# Fitting a nanobody to a bacterial PIN domain nuclease

A lone tryptophan sits among the leucines of a helical patch on this bacterial PIN domain nuclease, with glutamates and a loop alongside. A nanobody (VHH) is modelled against this site.

Target sequence: MKYLFDTHVMLWFLEDSDELSKRAKQILKNGEHELFWSAASYWELTVKLSLGKLKLQKGWQGLLEQEKKVNRIVDLPIYERHCEPHVTLPWIHRDPFDRLLICQAISEKLILLTKDETIRQYPVKTAW

Starting nanobody: EVQLVESGGGLVQAGGSLRLSCVASGIDISTHKIAWYRQPPGNERDWVATIRLLTLEYADSVKGRFTVSRDNAKNTLYLQMNSLEPEDTATYYCWDKRTDIWGQGTLVTVSS

Backbone model:
């Protein structure tokens, strides 16, 4: 199975947070699954850091790269084909980071690992 | 045996700075959720700051003045306290969530 997840899920996973459901933890720890993390989520991370809405310890870039390698998390670039479904995507909510992730998941046939019930209204597979 | 030992407390004038240390033994704290708490005289323990693998959090009362950091080579957590106020007077404790172990505390007194 191929999963895509956002910045919050990444941080919750790496920090063993109780915010993850039992199922989400099992999915993320199962070595048979392919795990993807979007460049859009990295961009969102940097936006939150620049606004002071998120604080990370010194050396966080190196730590994040090491944890992605250890957990076999694959970087997902943003391609034009990922953006094309946005043209017809329903306006159920307005979060541009979520909308881009939904479009990437549609294009690449990935399952969105998300606790957000609103995302289930989109034409995308979700898990939690 | 797992131990957390705080040090670096003392008497400081208002507006001053102080750095506290929390040295861990018997565990590797590099990935742990570790927190600083403080107990003002005659009061309950209050949360001060938390450090995780990547993220940092601070109580509103200390934001911009206090910085938590970790030195993995020394297995040590630090609390840098700047612009100290008399209200910061307390015994400061570190706490490891995974083991539920507290240090013995270090006293900070901020004089006016």
């Amino acid at each position: 199975m191929k999963y895509l997840f956002d910045t919050h899920v990444m941080l919750w996973f790496l920090e063993d947070s109780d915010e993850l459901s039992k199922r989400a933890k099992q999915i993320l720890k199962n070595g048979e699954h392919e795990l993807f993390w979007s460049a859009a989520s990295y961009w969102e991370l940097t936006v939150k850091l620049s606004l002071g809405k998120l604080k990370l310890q010194k050396g966080w870039q190196g730590l994040l790269e090491q944890e992605k390698k250890v957990n076999r998390i694959v970087d997902l670039p943003i391609y034009e084909r990922h953006c094309e479904p946005h043209v017809t995507l329903p306006w159920i909510h307005r979060d541009p980071f979520d909308r881009l992730l939904i479009c990437q998941a549609i294009s690449e046939k990935l399952i969105l690992l998300t606790k957000d019930e609103t995302i289930r209204q989109y034409p995308v597979k979700t898990a939690w | 045996e797992v131990q957390l030992v705080e040090s670096g407390g003392g008497l400081v004038q208002a507006g001053g700075s102080l750095r506290l240390s929390c040295v861990a033994s018997g565990i590797d704290i590099s990935t742990h959720k570790i927190a600083w708490y403080r107990q003002p005289p005659g009061n309950e323990r209050d949360w001060v700051a938390t450090i995780r693998l990547l993220t940092l959090e601070y109580a509103d009362s200390v934001k911009g003045r206090f910085t938590v950091s970790r030195d993995n080579a020394k297995n040590t957590l630090y609390l840098q306290m700047n612009s100290l106020e008399p209200e910061d007077t307390a015994t400061y404790y570190c706490w490891d969530k995974r083991t539920d172990i507290w240090g013995q505390g270090t006293l900070v007194t901020v004089s006016s």

Each design makes one swap in the baseline, the best binder so far. All structures and outcomes here come from computation, with nothing measured in the lab. Residues are numbered sequentially along each chain, without an antibody numbering scheme, and CDR1 to CDR3 are the nanobody's binding loops.

## 1. L56D

Problem: In CDR2, binder L56 rests against target K55, L56 and Q57, and shares a backbone hydrogen bond with K55. What does L56D do?

Solution: Computed binding drops sharply, and the design finds no reliable pose. A short, charged aspartate probably cannot replace leucine's packing, even with a lysine nearby.

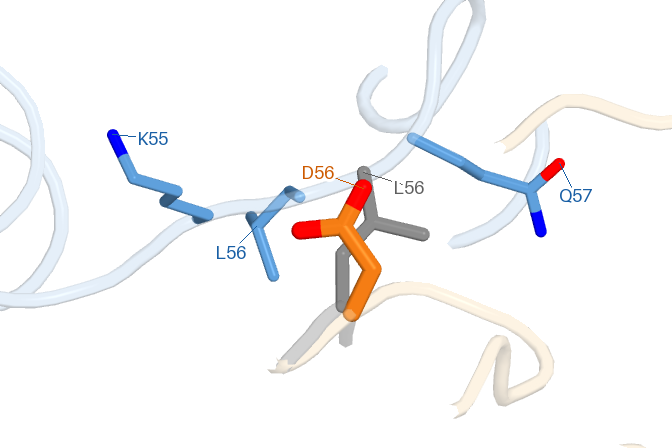
Binder L56D laid onto the earlier pose, with the old side chain gray, the new one orange and target K55, L56 and Q57 blue. In every panel, a dashed line is a polar contact in that particular model; a bond that most other predictions lack is treated as absent in the text.

## 2. L54Y

Problem: Binder L54, also in CDR2, nestles against target L11, W60 and L63, while its backbone hydrogen-bonds to E15 and Q57. How does L54Y fare?

Solution: The swap is predicted to impair binding severely. No convincing placement emerges, perhaps because tyrosine brings both bulk and a polar hydroxyl into a greasy pocket.

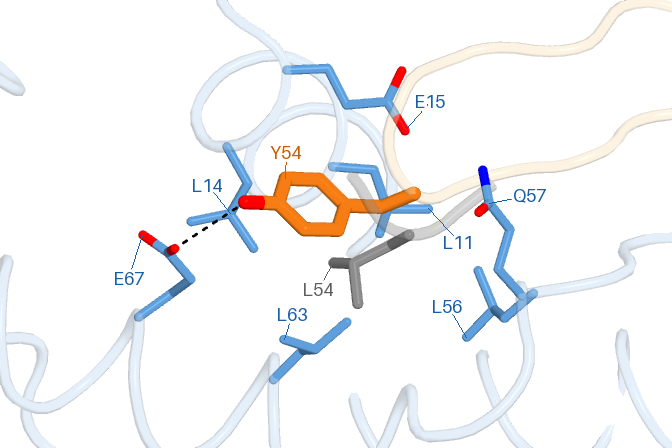
Binder L54Y among target L11, L14, E15, Q57 and L63.

## 3. K33T

Problem: Binder K33, in CDR1, has no lasting contact with the target. Does K33T make a difference?

Solution: Computed binding goes up, and this design becomes the baseline. T33 only grazes target E15, while binder L54 gains contact with target L64. Removing a long side chain may help CDR2 settle, though the contacts offer little explanation.

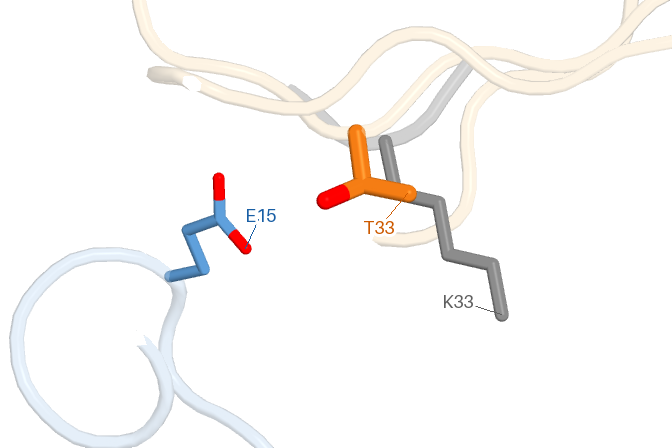
Binder K33T near target E15.

## 4. L54R

Problem: Binder L54 now lies against target L11, W60 and L64. What happens with L54R?

Solution: Computed binding goes down. The nanobody adopts a different pose, with R54 against target F13, K29, L35 and N71, hydrogen-bonding to nearby backbone but close to the like-charged target R72. The original hydrophobic pocket probably cannot accommodate the charge.

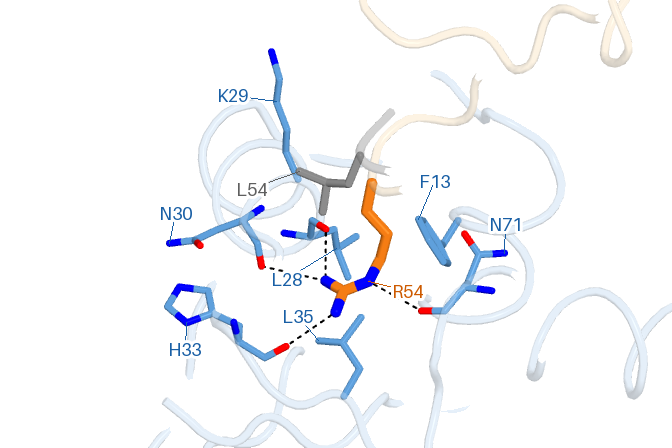
Binder L54R, with the old binder laid onto the new pose, near target F13, K29, L35 and N71.

## 5. L53N

Problem: In CDR2, binder L53 touches target L14 and E67, and its backbone hydrogen-bonds to Q57. What follows from L53N?

Solution: A large loss of binding is predicted, with no dependable pose. Asparagine is near leucine in size but polar, so it likely makes a poor partner for target L14.

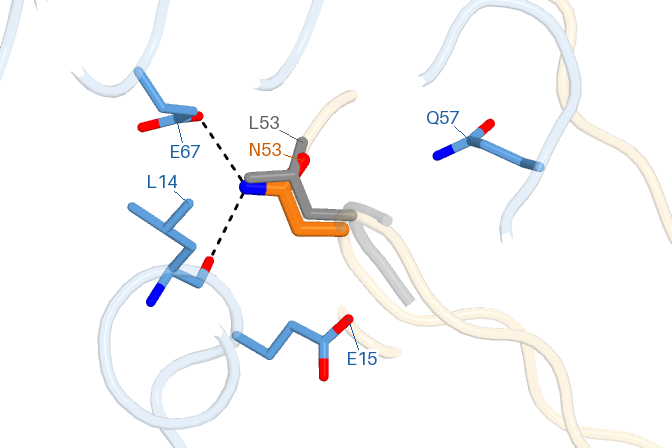
Binder L53N with target L14, E15, Q57 and E67.

## 6. L56W

Problem: Binder L56 lies along the target loop from K55 to Q57. How does the larger side chain of L56W fare there?

Solution: Computed binding falls steeply. The nanobody cannot be placed with confidence, which suggests that tryptophan's double ring is too bulky where the two backbones meet.

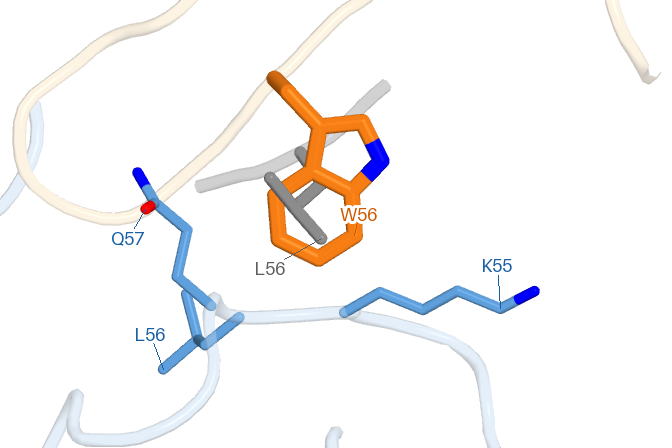
Binder L56W beside target K55, L56 and Q57.

## 7. L56D

Problem: Binder L56 contacts the same target loop as it does at the start. What does L56D do now that T33 is present?

Solution: Again, the swap is predicted to impair binding heavily, and no clear pose appears. The apparent need for leucine's nonpolar surface holds in both backgrounds.

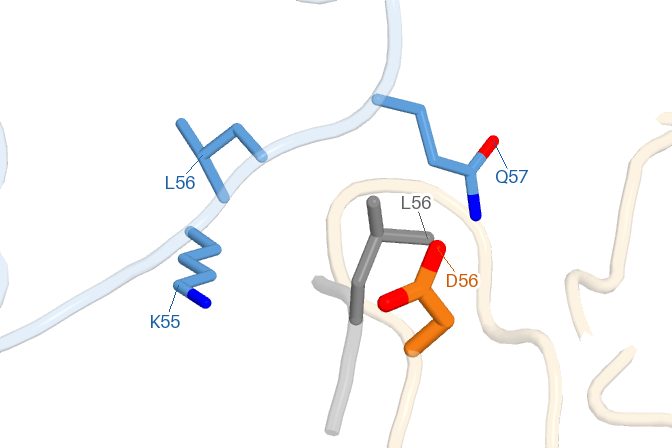
Binder L56D next to target K55, L56 and Q57.

## 8. L53I

Problem: Binder L53 leans on target L14 and E67. Does L53I, which merely moves a methyl group, change anything?

Solution: Computed binding plunges, leaving no trustworthy pose. Isoleucine is similarly greasy but branches closer to the backbone, so shape seems to matter here.

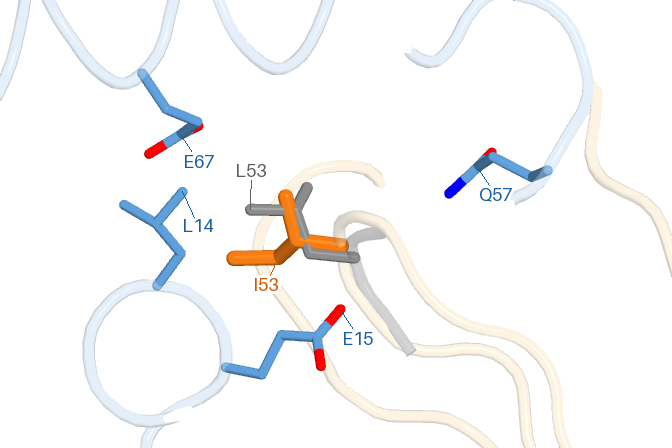
Binder L53I with target L14, E15, Q57 and E67.

## 9. L56F

Problem: Binder L56 covers target K55, L56 and Q57. What about a single aromatic ring, with L56F?

Solution: Binding is predicted to be far weaker, and the pose is uncertain. Together with aspartate and tryptophan, this points to a position that needs a compact hydrophobic side chain.

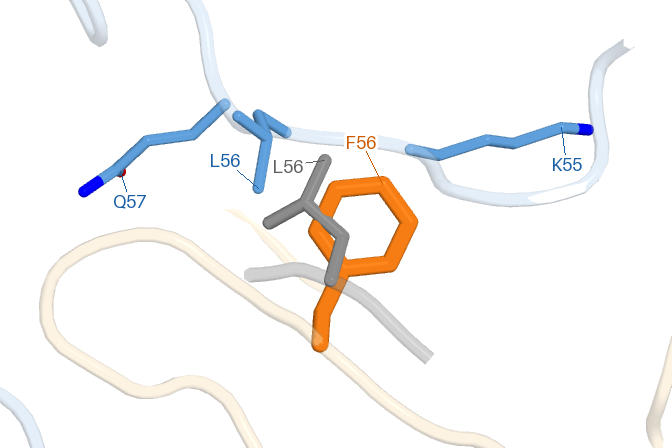
Binder L56F alongside target K55, L56 and Q57.

## 10. R52Y

Problem: Binder R52, in CDR2, lies against target E15 and hydrogen-bonds through its backbone to Q57. What does R52Y bring?

Solution: Computed binding goes down a long way, without a credible pose. A rigid, neutral ring may suit the acidic surroundings less well than flexible, positive arginine.

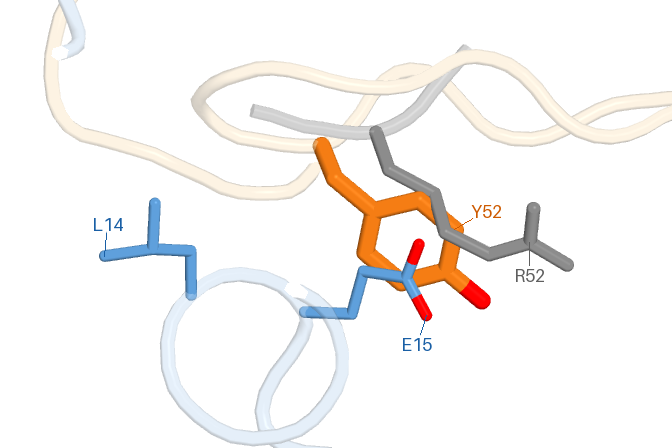
Binder R52Y near target L14 and E15.

## 11. L53H

Problem: Binder L53 touches both the nonpolar L14 and the acidic E67 of the target. How does L53H suit this mixed surface?

Solution: The swap is predicted to impair binding. H53 hydrogen-bonds to target E67 and touches L63 but leaves L14. Binder L54 trades target L64 for L14, and binder R52 loses its bond to Q57. The new polar contact apparently does not repay this rearrangement.

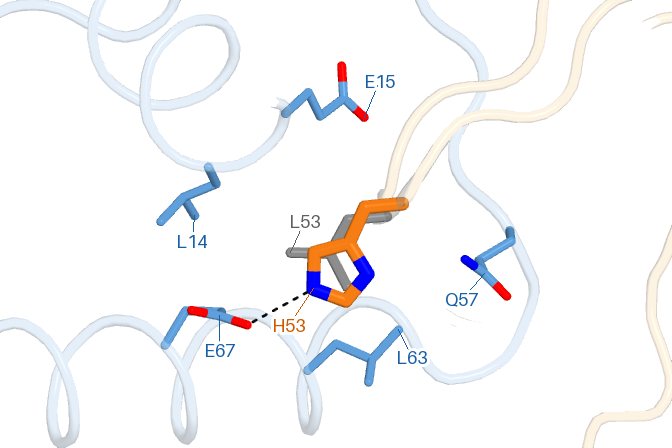
Binder L53H among target L14, E15, Q57, L63 and E67.

## 12. L53G

Problem: Binder L53 meets target Q57 with its backbone and L14 and E67 with its side chain. What if L53G removes that side chain?

Solution: Computed binding suffers a large drop, and no firm pose is found. Glycine likely gives up packing while also loosening the loop.

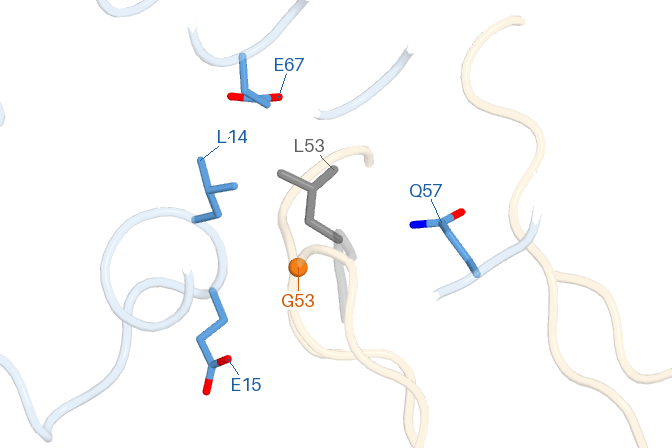
Binder L53G with target L14, E15, Q57 and E67.

## 13. L54F

Problem: Binder L54 occupies the pocket formed by target L11, W60 and L64. How does L54F, a ring without tyrosine's hydroxyl, compare?

Solution: Predicted binding declines. F54 keeps the backbone bonds and touches target L11, L14, E15, L63, L64 and E67, but not W60. Binder T55 loses target L11, and binder R52 its bond to Q57. The ring probably unsettles its neighbors despite its wider reach.

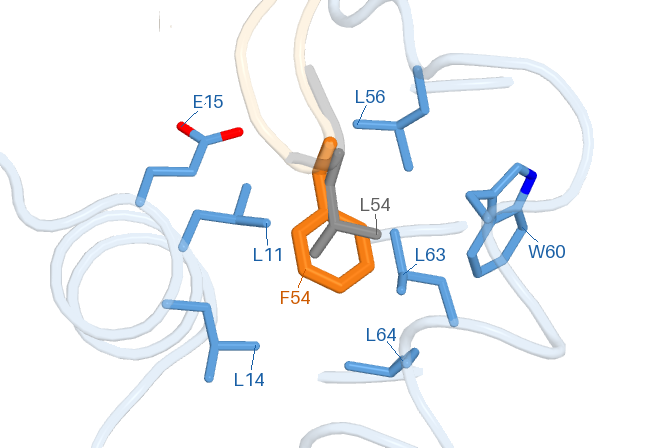
Binder L54F among target L11, L14, W60, L63 and L64.

## 14. T31R

Problem: Binder T31, in CDR1, makes no consistent target contact. What comes of T31R?

Solution: The swap is predicted to improve binding and joins K33T in the baseline. R31 forms a salt bridge with target E67, likely thanks to its length and positive charge. That seems to outweigh two lost contacts: binder R52 with target Q57, and binder L54 with target L64.

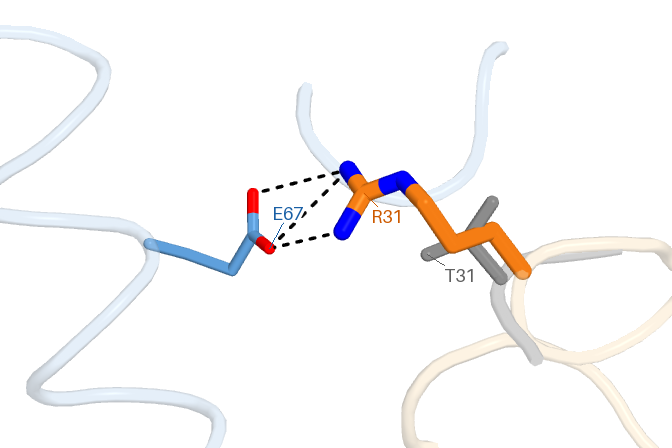
Binder T31R with target E67.

## 15. L53I

Problem: Binder L53 still rests on target L14 and E67. How does L53I behave alongside R31?

Solution: Computed binding goes down sharply. I53 keeps target E67 and Q57 but misses L14. Although binder R52 regains target Q57 and binder L54 regains L64, binder L54 and T55 both lose target L11, and binder L56 stops packing against K55. The altered branching appears to shift the whole loop.

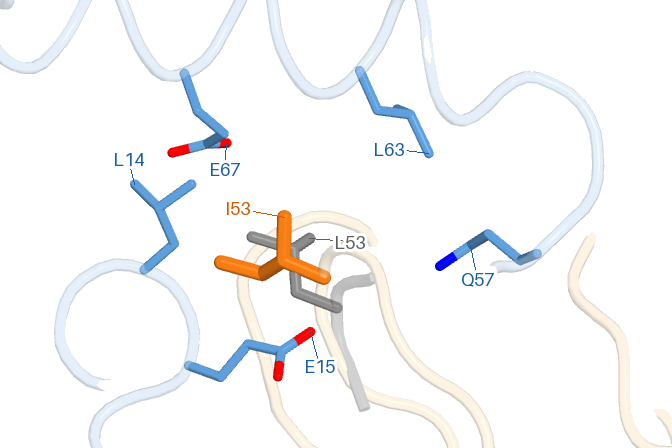
Binder L53I among target L14, E15, Q57, L63 and E67.

## 16. Y58D

Problem: Binder Y58, in CDR2, lies against target K55. What does a negative charge do here, in Y58D?

Solution: Computed binding is about the same, so the baseline keeps tyrosine. D58 makes a salt bridge with target K55, apparently an even trade for the ring's packing.

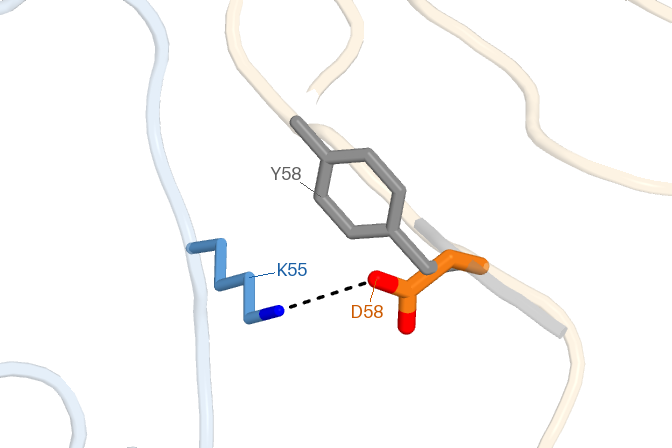
Binder Y58D beside target K55.

## 17. I34M

Problem: Binder I34, in CDR1, has no stable partner on the target. Does I34M matter?

Solution: Predicted binding holds roughly level, and isoleucine stays. Methionine finds no lasting contact either, which likely explains the indifference.

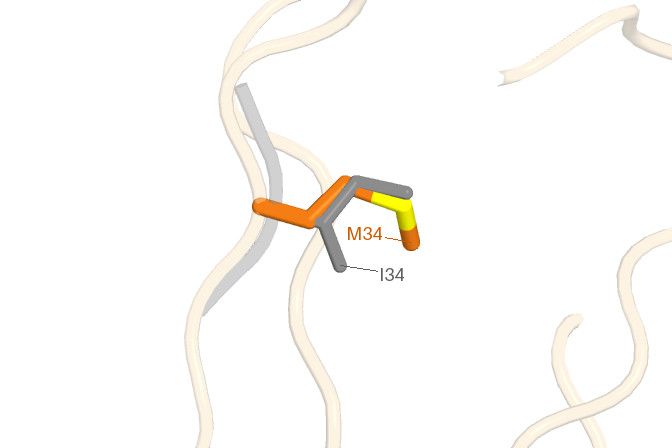
Binder I34M, with no target residue close enough to draw.

## 18. R31N

Problem: Binder R31 pairs with target E67. What happens with the neutral, polar side chain of R31N?

Solution: Computed binding goes down. The salt bridge disappears and nothing steady replaces it, presumably because asparagine lacks both reach and charge.

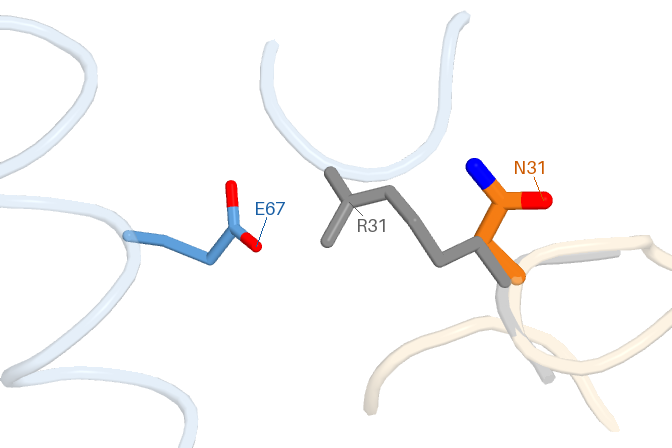
Binder R31N near target E67.

## 19. R31D

Problem: Binder R31 offers target E67 a positive charge. What does reversing it with R31D do?

Solution: This swap is predicted to impair binding, so arginine stays. D31 makes no persistent contact. Repulsion may contribute, but as with asparagine, the missing salt bridge could be explanation enough.

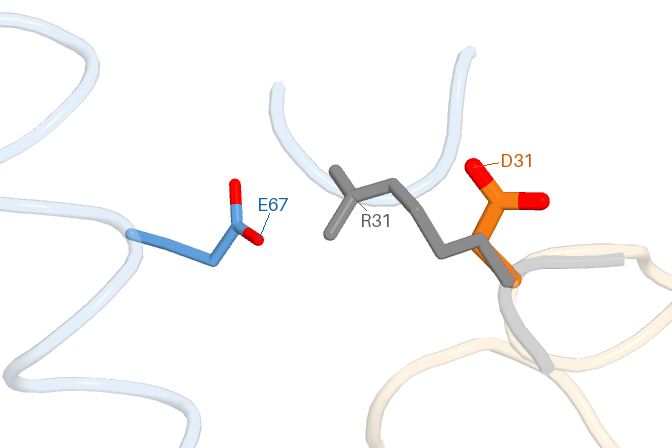
Binder R31D near target E67.

## What this target wants

The best design overall is design 14, carrying K33T and T31R. Its computed binding is far better than that of the starting nanobody, and its interface is predicted with moderate confidence.

Final nanobody: EVQLVESGGGLVQAGGSLRLSCVASGIDISRHTIAWYRQPPGNERDWVATIRLLTLEYADSVKGRFTVSRDNAKNTLYLQMNSLEPEDTATYYCWDKRTDIWGQGTLVTVSS

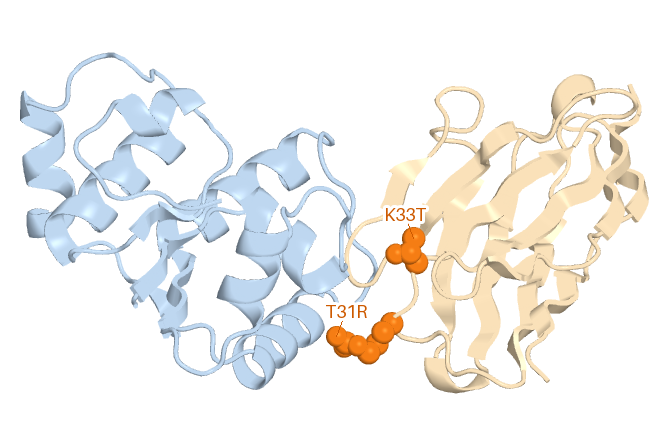
The final complex, with the target pale blue, the binder pale orange and the side chains from T31R and K33T as orange spheres.

The predictions favor three CDR2 leucines at the core: binder L53 against target L14 and E67, binder L54 against target L11, W60 and L63, and binder L56 along the target loop from K55 to Q57. Their backbones hydrogen-bond to target E15, K55 and Q57. Binder T55, never varied, adds packing and hydrogen bonds to target E15.

Around this core, the predictions favor long, positive side chains facing acidic ones. Binder R31 pairs with target E67, binder R52 rests on E15, and the untested binder K97 in CDR3 pairs with D18. Threonine is preferred over lysine at binder position 33, while position 58 accepts tyrosine or aspartate and position 34 isoleucine or methionine.

On the binder, the swaps to avoid are rings or charges at 54 and 56, polar residues, glycine or even isoleucine at 53, tyrosine at 52, and short neutral or acidic residues at 31. In these models, the gains come from adjusting CDR1 at the rim while the central leucines stay in place.